The target is a EutP/PduV family microcompartment system protein from Thermodesulfobacteriota. Its binding site combines an exposed β-strand edge, a neighbouring helical surface and the loops around them.

Target sequence: MKKTMLIGETRAGKSSLIRALSGEEFHSHRAMAVEYFGDFINTPGEFLENSRYYHALITSSADCDTLIMVQDATRNTSLFPPLFAPIFNRPVVGVISKMDAPNANAERAELFLRNAGARTIVPTSAKDGTGIDVLRDMLD

The starting design is a minibinder of 92 residues: GEKERKRLVKELKEFKNEILKNYVGKDFLEEKEFKSDNGNVLAKVTIKKKKGKGYPVTVEVSKEIEIKLLEEFLKIFFKFVEEFERLEKEAQ

Backbone model:
Amino acid sequence: MKKTMLIGETRAGKSSLIRALSGEEFHSHRAMAVEYFGDFINTPGEFLENSRYYHALITSSADCDTLIMVQDATRNTSLFPPLFAPIFNRPVVGVISKMDAPNANAERAELFLRNAGARTIVPTSAKDGTGIDVLRDMLD
Amino acid sequence: GEKERKRLVKELKEFKNEILKNYVGKDFLEEKEFKSDNGNVLAKVTIKKKKGKGYPVTVEVSKEIEIKLLEEFLKIFFKFVEEFERLEKEAQ
Repeated sequence: MKKTMLIGETRAGKSSLIRALSGEEFHSHRAMAVEYFGDFINTPGEFLENSRYYHALITSSADCDTLIMVQDATRNTSLFPPLFAPIFNRPVVGVISKMDAPNANAERAELFLRNAGARTIVPTSAKDGTGIDVLRDMLD
Repeated sequence: GEKERKRLVKELKEFKNEILKNYVGKDFLEEKEFKSDNGNVLAKVTIKKKKGKGYPVTVEVSKEIEIKLLEEFLKIFFKFVEEFERLEKEAQ
């Protein structure tokens, strides 16, 4: 399985996605922490929310095989800058999270991820399993 | 500053080397705080391994950590994770 780094806003669902992909219990309980779990690197939302930490994201990505940019389908904004994905020099998969939510808007989330430079985009829900098998197959 | 950063990087390298030397193939929980010259905790590293589970490595940092130090810490820990995983596979 490819070593995979997740970036995304606080509460975008990164930990839930790791649990769904791995099939293992993973409970992130640390604020502002980089967590290495199996084939996953979970980054704190704060590293995206404050650009002073962008170099820390780049540094963490240097030894991963793939990045996942997680965009919450219920958010009407995005913290991903335009053309953010190419900065990492790694394949990037855009993941839309929380597709099970009644106010999910996949089209808006996809636009945000494409503006950030992600070309491959997978709509998912860790709650109901939507898209998880598709995403896992991409990471195998 | 640079003197503080070099001291903390040395402490991190010593901590990871101790883990690589003593804990391959074993269950363990080790953690270390990395403090500024003024005593403020700049980072806390927790490494935990339990049989039948993945092994999480957590690098928790304060907002006051110098970015150059954070970058050096993350580089060292990513290489540590790779080396530890390799040694674990060899020990199986």

The binder's third strand pairs with the target's strand edge, with binder V57, V59 and V61 making backbone hydrogen bonds to target Y36, V34 and M32, respectively. Alongside it, the binder's second helix lays I67, L70, L74, F78 and V81 across a target surface that runs from R52 and Y53, past F47 and V34, to Y36. All structures and binding effects described here, however plausible, are computed predictions and have not been measured.

The first step, E71->D in the binder's second helix, is predicted to weaken binding greatly. The glutamate only brushes target H55, A56 and T59, yet with aspartate the binder cannot be placed reliably. Since the charge is unchanged, the shorter reach of aspartate or its lower helix propensity may be responsible. The starting sequence remains the working design.

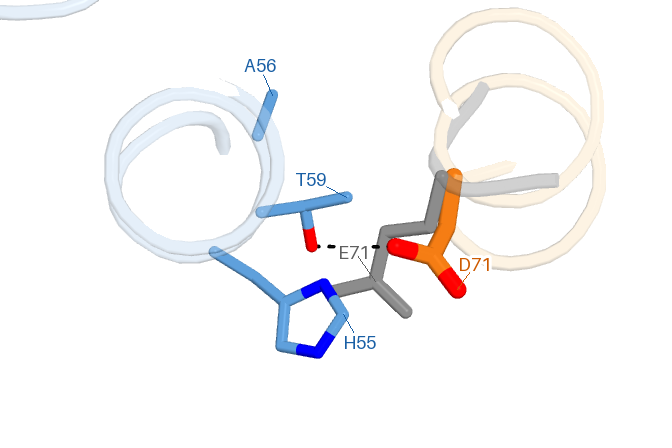
E71->D beside target H55, A56 and T59, with the old side chain in gray, the new one in orange and target residues in blue. These views use one predicted model apiece and draw its polar contacts as dashes; some don't hold up in repeat predictions, and the text doesn't count them.

In the same helix, F77->Y sharply decreases predicted affinity. The phenylalanine makes only glancing contact with target Y36, and the variant has no well-defined bound position. The added hydroxyl may be hard to accommodate in nonpolar surroundings, although the contacts do not establish a cause.

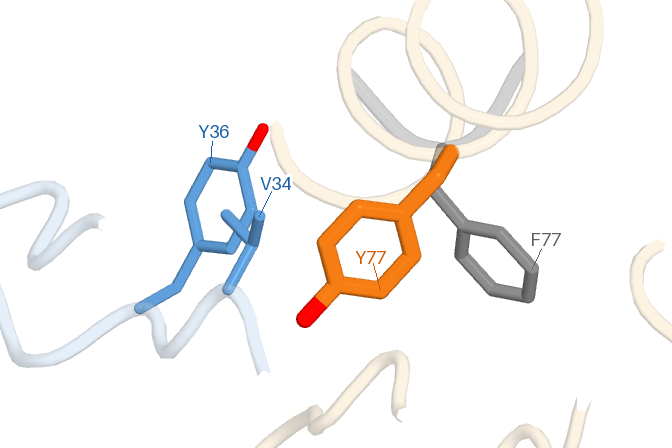
F77->Y with target V34 and Y36.

The swap L74->K is also predicted to be strongly deleterious. This helix leucine rests against V34 on the target's strand, and with lysine no dependable complex emerges. The likely cost is that of burying a charge where nonpolar side chains had met.

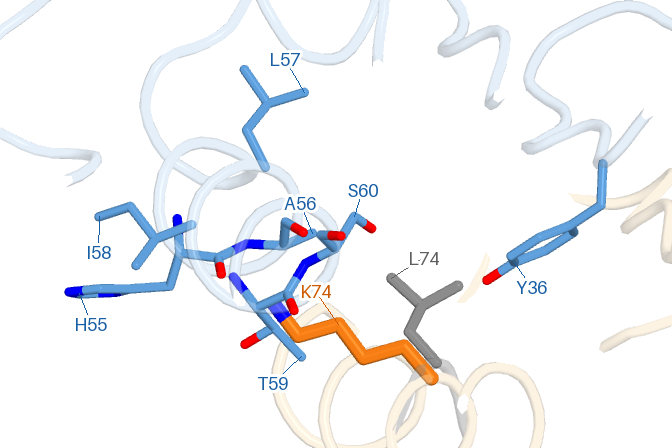
L74->K, overlaid on the earlier pose, with target Y36 and H55 through S60.

With I65->E, in the binder loop leading into the second helix, the modelled interaction gets much weaker. Isoleucine lightly touches target R52, so a glutamate might seem able to form a salt bridge, but the binding arrangement instead becomes uncertain. The loop may need the hydrophobic side chain to hold its shape.

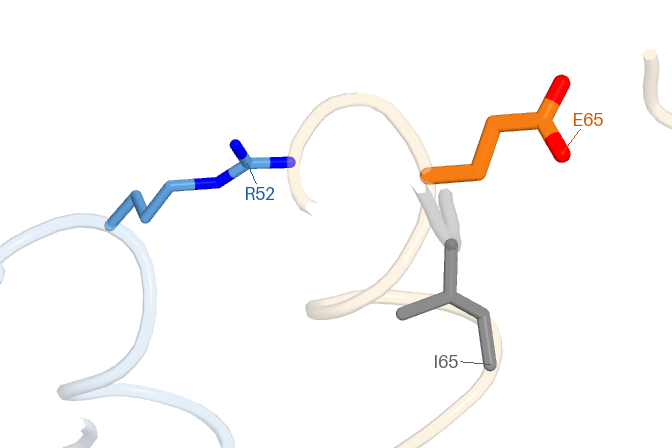
I65->E, overlaid on the earlier pose, near target R52.

Back in the helix, F78->H is predicted to be neutral. Phenylalanine contacts target K3, Y36, I41 and D63, of which the smaller histidine retains Y36 and D63. Elsewhere, binder K53 meets target E24 and binder E71 meets target T59, perhaps offsetting the loss. The working design keeps F78.

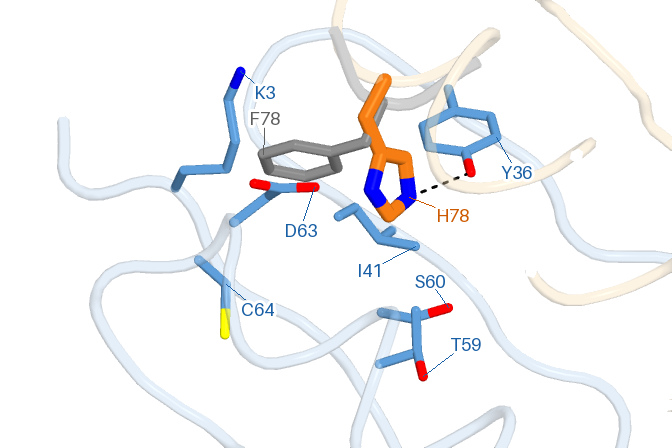
F78->H among target K3, Y36, I41 and D63.

In the binder's third strand, P56->L is predicted to strengthen binding greatly. Proline only grazes target Y36, whereas leucine lies against target F37. Binder K53 gains a salt bridge to target E25, binder T58 shifts from target E35 to H29, and binder E60 hydrogen-bonds to that histidine, while binder K63 and F78 lose contact with target M32 and Y36, respectively. Leucine plausibly both covers an aromatic surface and suits a strand better than the constrained proline. L56 enters the working design.

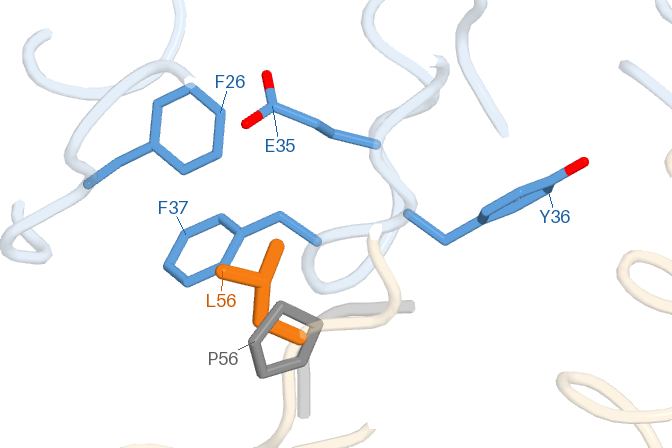
P56->L with target F26, E35, Y36 and F37.

The charge reversal K21->E leaves predicted affinity essentially unchanged and is not kept. The position lies in the binder's first helix, where neither side chain makes lasting contact with the target.

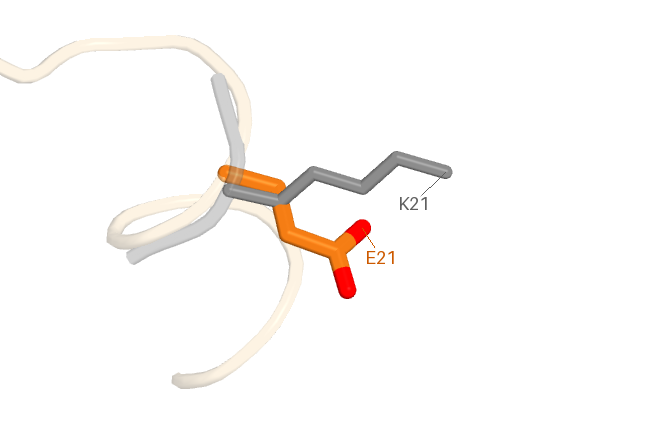
K21->E, with no target residue close enough to be drawn.

Shortening a side chain in the second helix, I67->V, is predicted to be neutral. Isoleucine sits against target R52 and Y53, while valine just reaches R52, and binder E71 picks up contact with target T59. Full coverage here appears dispensable, but the working design retains isoleucine.

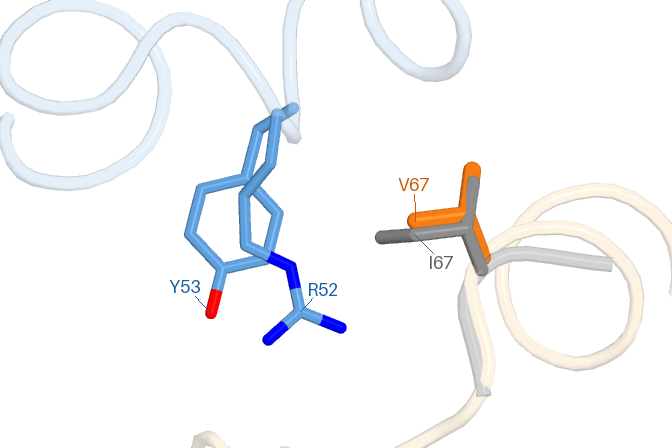
I67->V next to target R52 and Y53.

The swap K63->F, in the loop after the third strand, is expected to reduce affinity severely. The lysine residue is linked to target R52 by a hydrogen bond involving the backbone, and the phenylalanine variant has no reliable placement. A rigid aromatic ring may fit poorly at this turn, though the lost bond alone does not explain the result.

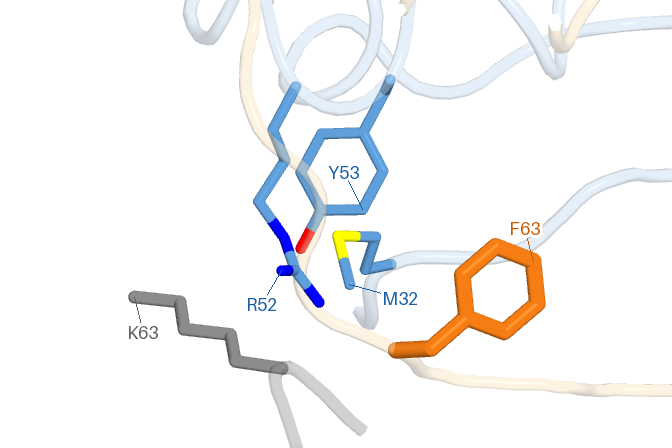
K63->F, overlaid on the earlier pose, with target M32, R52 and Y53.

Predicted affinity decreases with L70->M in the second helix. Leucine fits among target F47, Y53 and A56, whereas methionine keeps the aromatic contacts but loses A56. Target R52 also loses its backbone-mediated hydrogen bond with binder I65 and its contact with binder I67. Both side chains are hydrophobic, so the branched shape of leucine probably matters, and it stays.

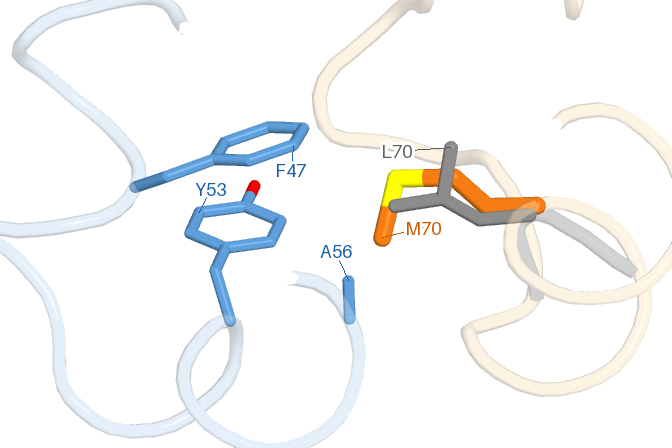
L70->M among target F47, Y53 and A56.

In the loop before the third strand, Y55->L is predicted to be beneficial. Both side chains merely skim target Y36, F37 and G38, so their own contacts do not account for the gain. However, the adjacent binder G54 acquires a backbone hydrogen bond to target E24, suggesting that leucine lets the loop settle more favorably. The swap is carried forward with L56.

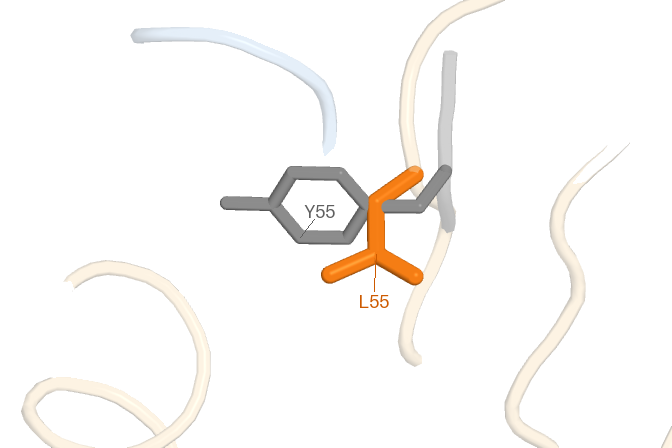
Y55->L, with no target residue near enough to be drawn.

The modelled interaction is about as strong after E60->K in the third strand. Glutamate hydrogen-bonds to target H29 and lies against both H29 and A31. Lysine bonds instead to the backbone of target A31, and binder T58 loses touch with target H29. One polar contact seems to substitute for another, and E60 is retained.

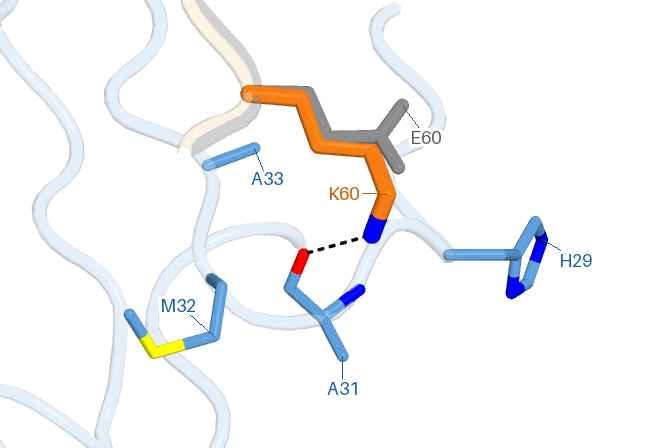
E60->K with target H29, A31, M32 and A33.

On the same strand, V57->F is predicted to weaken binding. Either residue pairs with the backbone of target Y36 and rests against that tyrosine, so the differences lie elsewhere. In the helix, binder L74, F78 and E85 gain contacts with target A56, S60 and Y36, respectively. Along the loop and strand, binder G54 and E60 lose their hydrogen bonds to target E24 and H29, and binder L56 leaves target F26. The larger ring may tilt the binder toward its helix at the strand's expense. Valine stays.

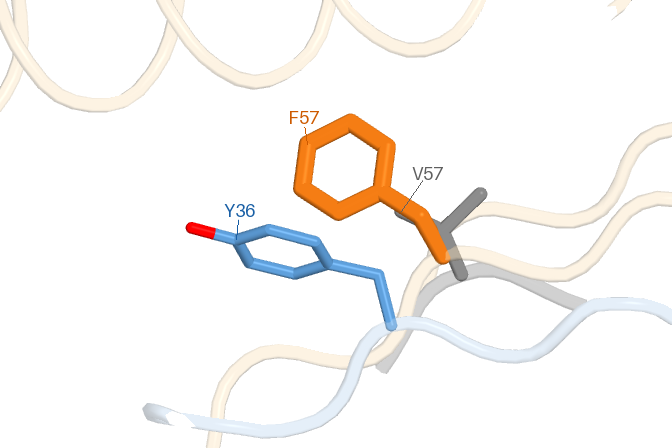
V57->F beside target Y36.

The loop swap G54->S is expected to enhance affinity. Serine preserves the backbone hydrogen bond that glycine makes to target E24, adds a side-chain hydrogen bond to the same residue and contacts target F37. A small hydroxyl-bearing side chain appears well matched to this carboxylate. S54 joins L55 and L56 in the working design.

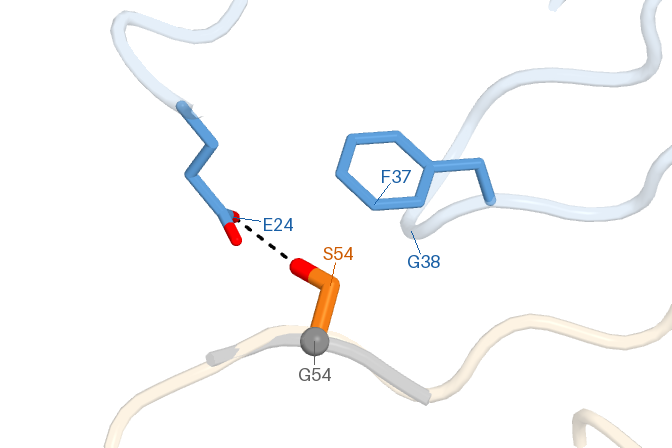
G54->S with target E24, F37 and G38.

The next step, K63->P, is predicted to be neutral and is not adopted. In the current working design, the lysine only skirts target M32, R52 and Y53, while the proline variant has a backbone hydrogen bond to R52. The positive charge thus seems unnecessary, which points to bulk or shape as the earlier difficulty with phenylalanine.

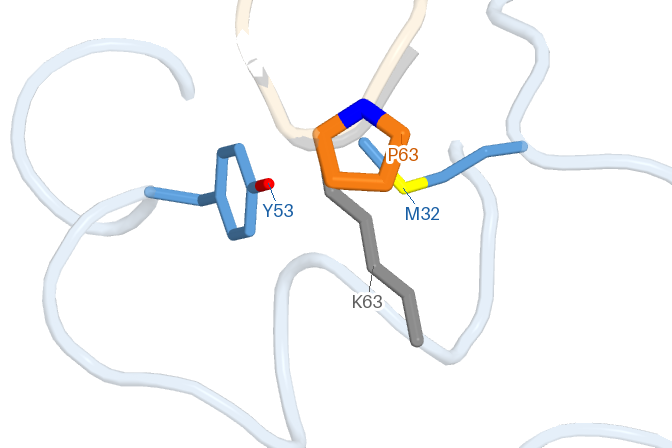
K63->P near target M32 and Y53.

Predicted affinity holds steady with F78->Q. Glutamine gives up the ring's contacts with target K3, Y36, I41 and D63, and instead leans on target S60 and hydrogen-bonds to its backbone. Binder E71 loses its hydrogen bond to target H55 and its contact with A56. As with histidine, a polar residue appears tolerable at this helix position, though F78 remains.

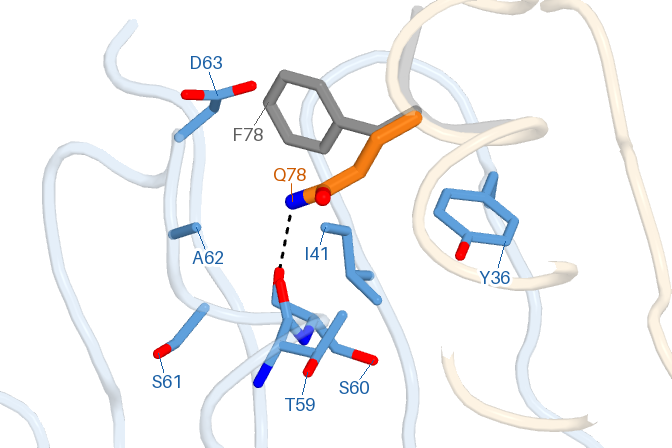
F78->Q among target Y36, I41, S60 and D63.

The strand swap E60->R makes no appreciable difference to predicted binding. Arginine trades glutamate's contacts with target H29 and A31 for one with A33, and brings its positive charge near target R30. Binder E71 also gains contact with target T59. The gains may balance any repulsion, and the swap is left out.

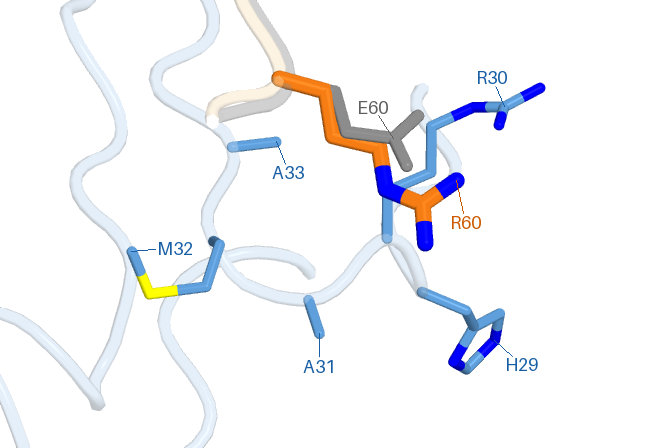
E60->R with target H29, R30, A31 and A33.

The best design of the series carries G54->S + Y55->L + P56->L. Its interface is modelled with confidence, and it is predicted to bind much more strongly than the starting design.

Final sequence: GEKERKRLVKELKEFKNEILKNYVGKDFLEEKEFKSDNGNVLAKVTIKKKKGKSLLVTVEVSKEIEIKLLEEFLKIFFKFVEEFERLEKEAQ

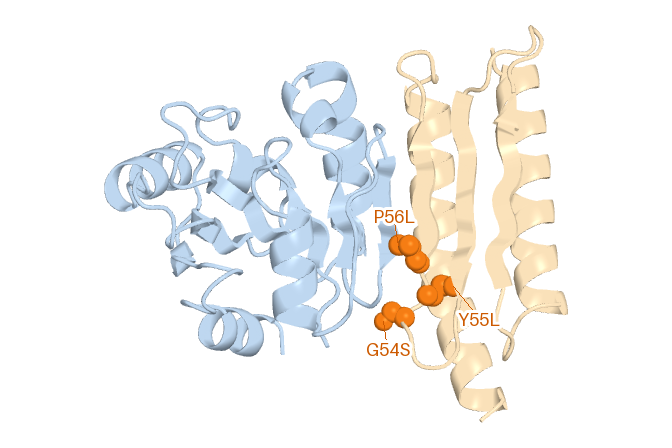
The whole final complex, with the target in pale blue, the binder in pale orange and the side chains that differ from the start as orange spheres.

For this target, the predictions favor a binder that pairs a strand with target M32, V34 and Y36 and covers the adjoining surface with a helix. At the entry to that strand, they favor serine at binder position 54 to hydrogen-bond with target E24, leucine over tyrosine at binder 55, and above all leucine over proline at binder 56, facing target F26 and F37. Binder V57, V59 and V61 carry the backbone pairing, with compact valine preferred to phenylalanine at 57.

In the helix, the predictions favor binder L70 against target F47, Y53 and A56, binder L74 against target V34, binder E71 reaching target H55, and binder F77 beside target Y36. The binder changes most disfavored are lysine at 74, glutamate at 65, aspartate at 71, tyrosine at 77 and phenylalanine at 63, with a smaller predicted penalty for methionine at 70. Several of these positions have little direct contact at the start, so light contact is a poor guide to tolerance. The predicted latitude lies at binder 21 and 60, which accept either charge, at 63 for proline, at 67 for valine, and at 78 for histidine or glutamine.